User: The target is a RidA family protein from Cyanophyceae.

Target sequence: MSQIERLNPTCLFNSIPFGFSQIVKAPAKARLVFIAGQLGEKSNGEPANDFETQVQWSFENLRLALQQANSSPQSVLKITILVVNLNQERLSYISASRREFFGEHKPASTIIPVPRVAGDGMEFEIDAIAIES

Starting antibody Fv: VH: QVQLVQSGAEVKKPGSSVKVSCKASGGSFSQSPTHWVRQAPGQGLEYLGYIIPLLDKTNYNEKFKGRVTITADKSTSTAYMELSSLRSEDTAVYYCARYSLSKSGPLEFYWGQGTMVTVSS VL: DVVMTQSPLSLPVTLGQPASISCRSSQSLINSIGVNMLYWFQQRPGQSPRRLIYKASDRASGVPDRFSGSGSGTDFTLKISRVEAEDVGVYYCMQRVTKPLTFGQGTKLEIK

All structures and binding changes here are computed predictions, not observations.

The first mutation is H:L101I (H: and L: mark the antibody chains, target residues have no prefix, and each chain is numbered sequentially). In CDR-H3, H:L101 rests against T53 and makes a backbone hydrogen bond to W57. Should the mutation go into affinity maturation?

Model: Yes; it is predicted to boost binding, and this mutant becomes the reference. Isoleucine keeps those contacts and also meets Q56, so its branching near the backbone probably fits this helix better.

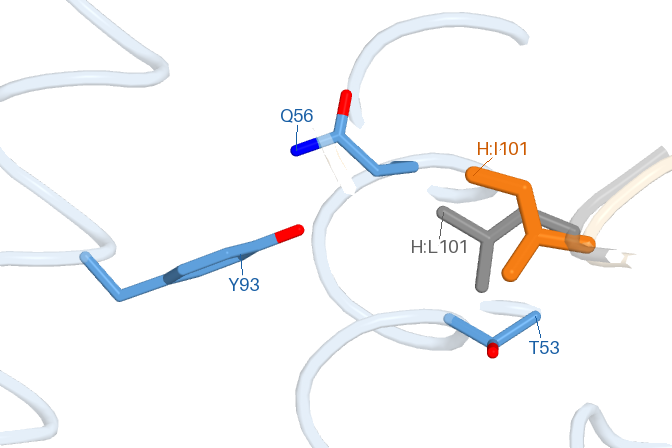
H:L101I beside T53, Q56 and Y93, with the old side chain gray, the new one orange and target residues blue. Each close-up shows one of several predicted models, with close polar atoms joined by dashes; the description keeps to bonds found in a majority of the models.

User: Next come H:K57Y, H:S102I, H:L107N and L:S32L. H:K57 grazes E89, H:S102 grazes W57, H:L107 lies against W57, and L:S32 hydrogen-bonds to the G121 backbone. Does this mutant have better affinity than the reference?

Model: No, poorer predicted affinity. L:L32 trades its hydrogen bond for packing against G121 and E123, while H:Y99 and L:I33 lose contacts with N49. Those losses may matter, but no single mutation can be blamed.

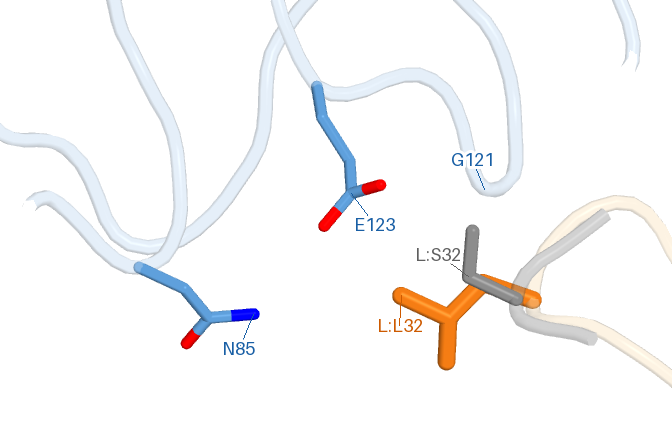
L:S32L with N85, G121 and E123.

User: Consider H:I101T, H:L107N, L:I33Y and L:V35Y. The heavy-chain positions cover T53, Q56 and W57. In CDR-L1, L:I33 touches P47, N49, G121 and M122, and L:V35 skims N49. With only these differences, would binding stay the same?

Model: No, it is expected to decrease. H:T101 adds hydrogen bonds to Q56, and L:Y33 exchanges P47 for Q54. Reduced hydrophobic packing or awkward tyrosine bulk could be responsible, though the effects cannot be separated.

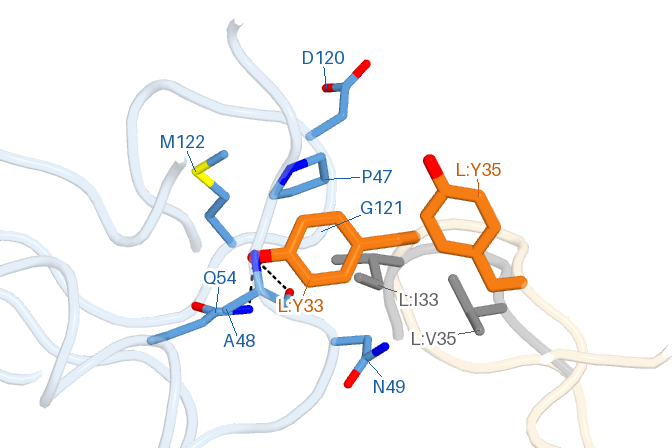
L:I33Y and L:V35Y near P47, N49, Q54, G121 and M122.

User: What about H:Q31L, H:K103P, H:G105S and L:T98Q? H:Q31 contacts Q56 and Y93, while H:K103 lies along W57 and E60 and hydrogen-bonds to N61. H:G105 brushes K42, and L:T98 has no lasting contact. Is this mutant likely stickier?

Model: No, it is predicted to be far less sticky. It cannot be reliably placed on the target, so there are no contacts to explain the drop.

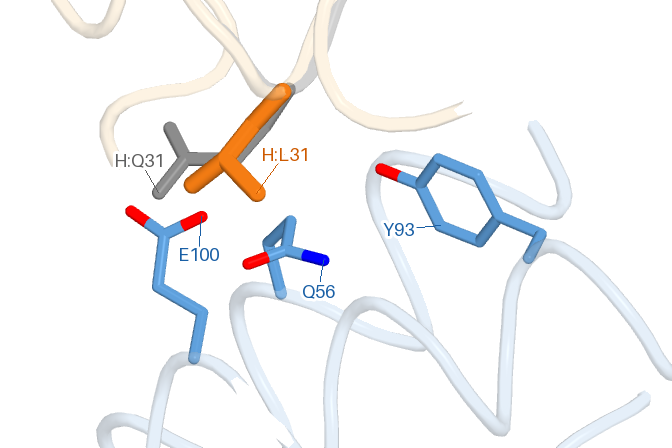
H:Q31L with Q56, Y93 and E100.

User: In CDR-H2, H:L54 sits against Y93, A96 and E100. Should H:L54F go into affinity maturation?

Model: Optional; predicted binding seems unaffected, and the reference keeps leucine. Phenylalanine covers Y93, A96 and S97, suggesting that either hydrophobic side chain suits this helix face.

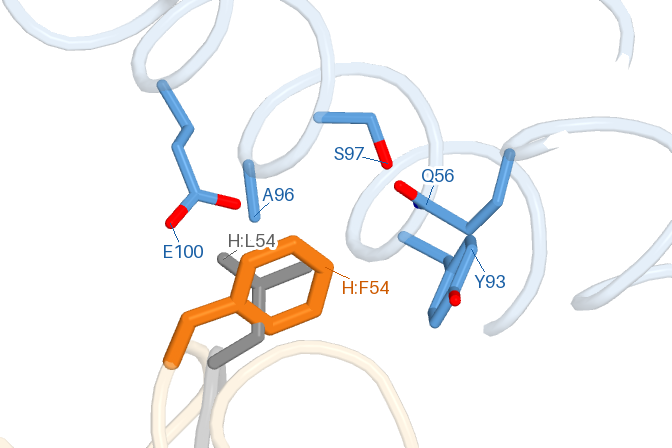
H:L54F near Y93, A96, S97 and E100.

User: In CDR-H1, H:Q31 leans on Q56 and makes a backbone hydrogen bond to Y93. Does H:Q31R give better affinity?

Model: No, about equal computed affinity, so glutamine stays. Arginine adds a hydrogen bond to Q56 and a salt bridge with E100, and CDR-L1 contacts shift. The cost of stripping water from the charges may cancel the gain.

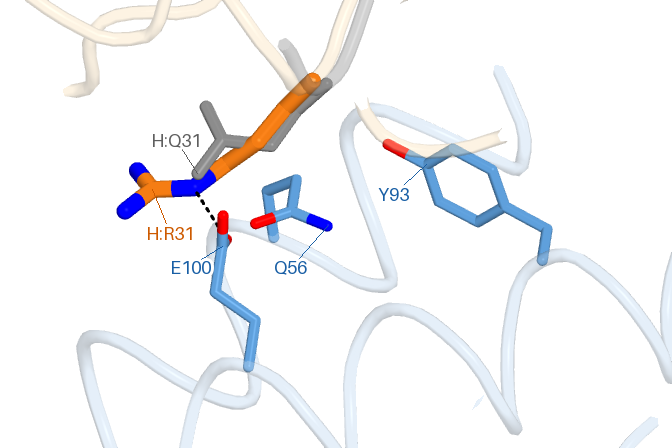
H:Q31R with Q56, Y93 and E100.

User: H:I52 in CDR-H2 only just reaches Y93. If H:I52H were the only difference, would binding remain the same?

Model: No, it is predicted to increase, and H:I52H joins H:L101I in the reference. Histidine lies against Y93 and hydrogen-bonds to the target's E52, so a polar ring probably suits this partly aromatic, partly acidic spot. Elsewhere, H:S30 bonds to E100, L:S32 switches from G121 to R90 and E123, and L:I33 leaves P47 and N49.

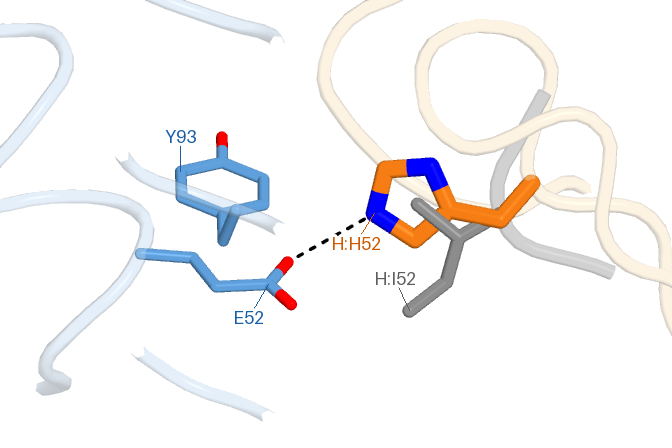
H:I52H with the target's E52 and Y93.

User: L:M37 in CDR-L1 lightly touches N49 and D50. Is L:M37L likely to make the binder stickier?

Model: No, modelled binding is about unchanged, and methionine stays. Leucine merely brushes N49, so the position looks peripheral.

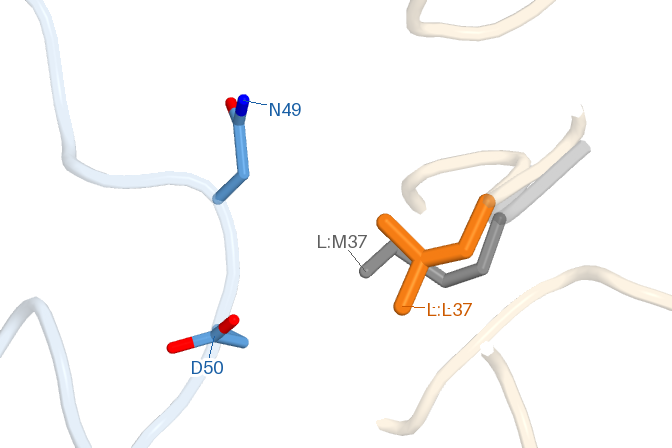
L:M37L beside N49 and D50.

User: H:K103 in CDR-H3 now contacts K42, W57 and E60 and hydrogen-bonds to N61. Should H:K103P alone go into affinity maturation?

Model: No; it is predicted to undermine binding severely. Proline still meets W57 and E60 but loses K42 and N61. It also restricts the backbone, which may be costly in this version of the loop.

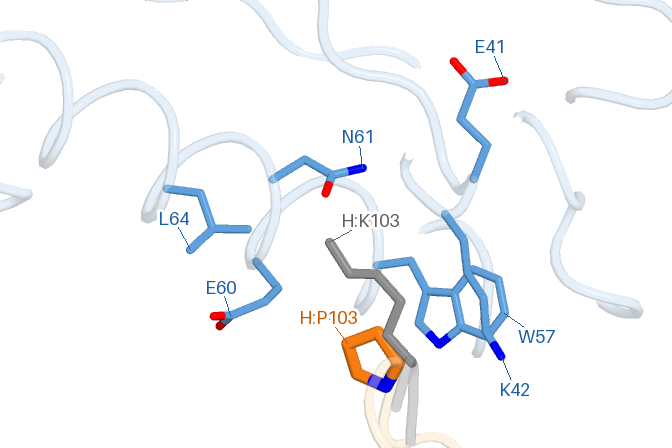
H:K103P among K42, W57, E60 and N61.

User: Take H:S32T, H:H52L, H:I101L and L:V35T. H:S32 has no stable contact, H:H52 engages E52 and Y93, H:I101 meets T53, Q56 and W57, and L:V35 rests on N49. Is affinity better than the reference's?

Model: No, much poorer predicted affinity. H:L52 cannot hydrogen-bond to E52, H:L101 loses Q56, and L:T35 scarcely reaches N49. Replacing both earlier gains plausibly explains much of this, though their shares are unknown.

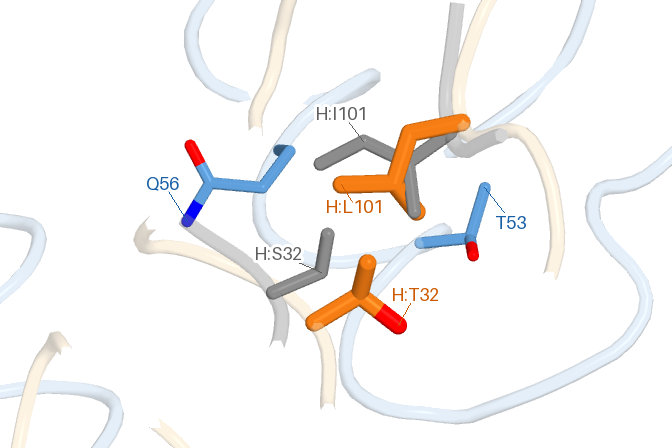
H:I101L and H:S32T with T53 and Q56.

User: H:I101 nestles against T53 and Q56. With H:I101S as the only difference, would binding remain the same?

Model: No, it is expected to decrease. Serine keeps the backbone bond to W57 and hydrogen-bonds to Q56, but the packing disappears, as do CDR-H1 bonds to E100. A polar contact apparently cannot replace well-fitted hydrophobic bulk here.

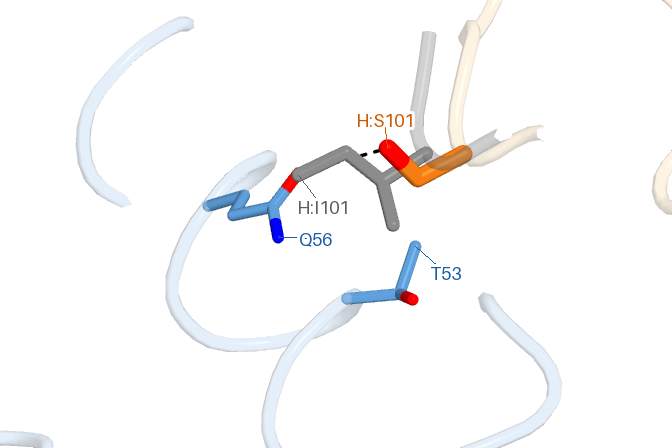
H:I101S beside T53 and Q56.

User: L:N31 in CDR-L1 hydrogen-bonds to the N49 backbone. Is L:N31S likely to make the binder stickier?

Model: No, likely less sticky, by prediction. Serine holds no consistent contact, probably because it is too short to reach that backbone.

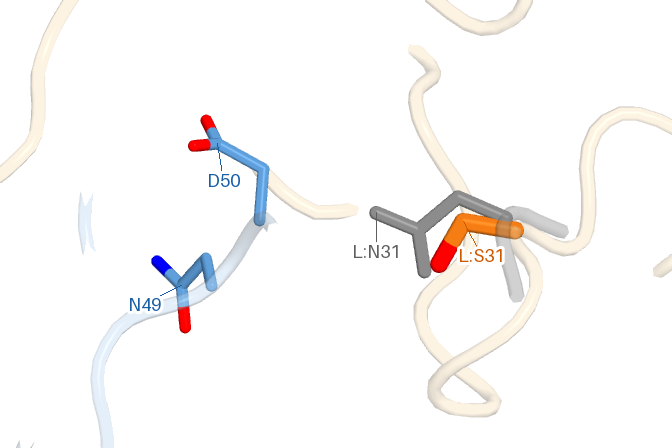
L:N31S near N49 and D50.

User: L:I33 now sits among D50, Q54, G121 and E123. Should L:I33Y alone go into affinity maturation?

Model: No; computed binding falls sharply. Tyrosine adds packing with N49 and F51 and hydrogen bonds to E123 and the F51 backbone. However, L:S32 loses R90 and L:K55 loses N49, so the large ring may dislodge its neighbours.

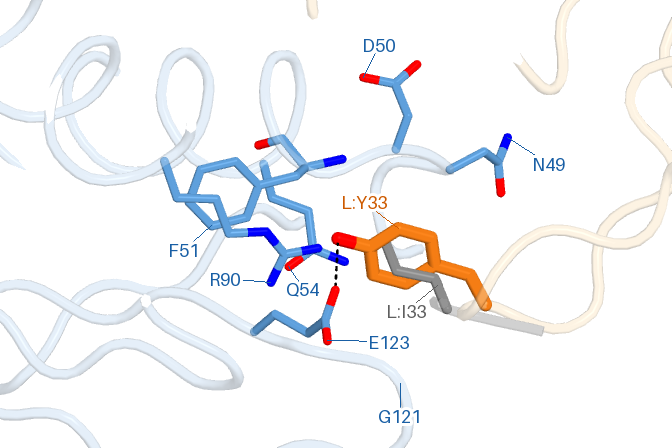
L:I33Y among N49, D50, F51, Q54, R90, G121 and E123.

User: Consider H:P53V, H:S100N, H:K103P and H:L107Q. H:P53 and H:S100 lack steady contacts, H:K103 engages K42, W57, E60 and N61, and H:L107 rests on N49 and W57. Does this mutant give better affinity?

Model: Yes, better predicted affinity, making it the reference. H:Q107 keeps that packing, adds A48, and hydrogen-bonds to E46, N49 and the P47 and N49 backbones. The H:P103 and H:G105 backbones bond to K42, and framework H:K74 forms a salt bridge with E100, which loses its CDR-H1 bonds. H:V53 and H:N100 stay off the target. Glutamine's network may offset a proline that is harmful alone, but no mutant isolates it.

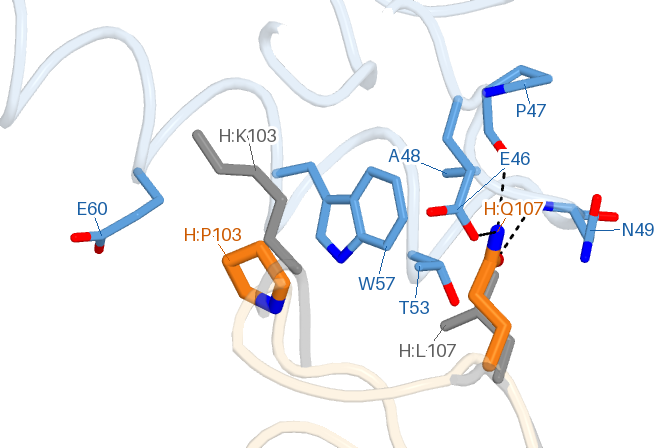
H:L107Q and H:K103P with E46, P47, A48, N49, W57 and E60.

User: Which design is best overall, and what does this target want?

Model: This last mutant, predicted to bind far better than the start, carries H:I52H, H:P53V, H:S100N, H:L101I, H:K103P and H:L107Q.

Final sequence: VH: QVQLVQSGAEVKKPGSSVKVSCKASGGSFSQSPTHWVRQAPGQGLEYLGYIHVLLDKTNYNEKFKGRVTITADKSTSTAYMELSSLRSEDTAVYYCARYNISPSGPQEFYWGQGTMVTVSS VL: DVVMTQSPLSLPVTLGQPASISCRSSQSLINSIGVNMLYWFQQRPGQSPRRLIYKASDRASGVPDRFSGSGSGTDFTLKISRVEAEDVGVYYCMQRVTKPLTFGQGTKLEIK

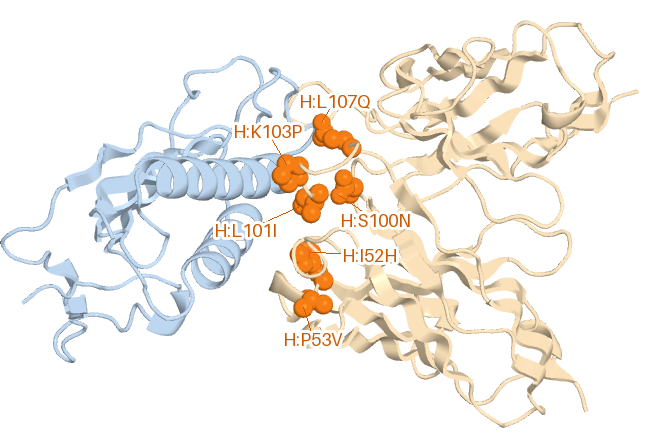
The whole final complex, with the target pale blue, the binder pale orange and side chains that differ from the start as orange spheres.

Against the target's helices, the predictions favor isoleucine at H:101 for T53 and Q56, a hydrophobic residue at H:54, and histidine at H:52 for Y93, although its E52 bond is absent from the final complex. Against the loops, they favor asparagine at L:31, compact isoleucine at L:33 and, within the combination tried, glutamine at H:107. L:S32 and L:R96 supply further polar contacts, to R90 and E123 and to D50 respectively. They disfavor serine at H:101 or L:31, tyrosine at L:33, and proline at H:103 without its accompanying mutations.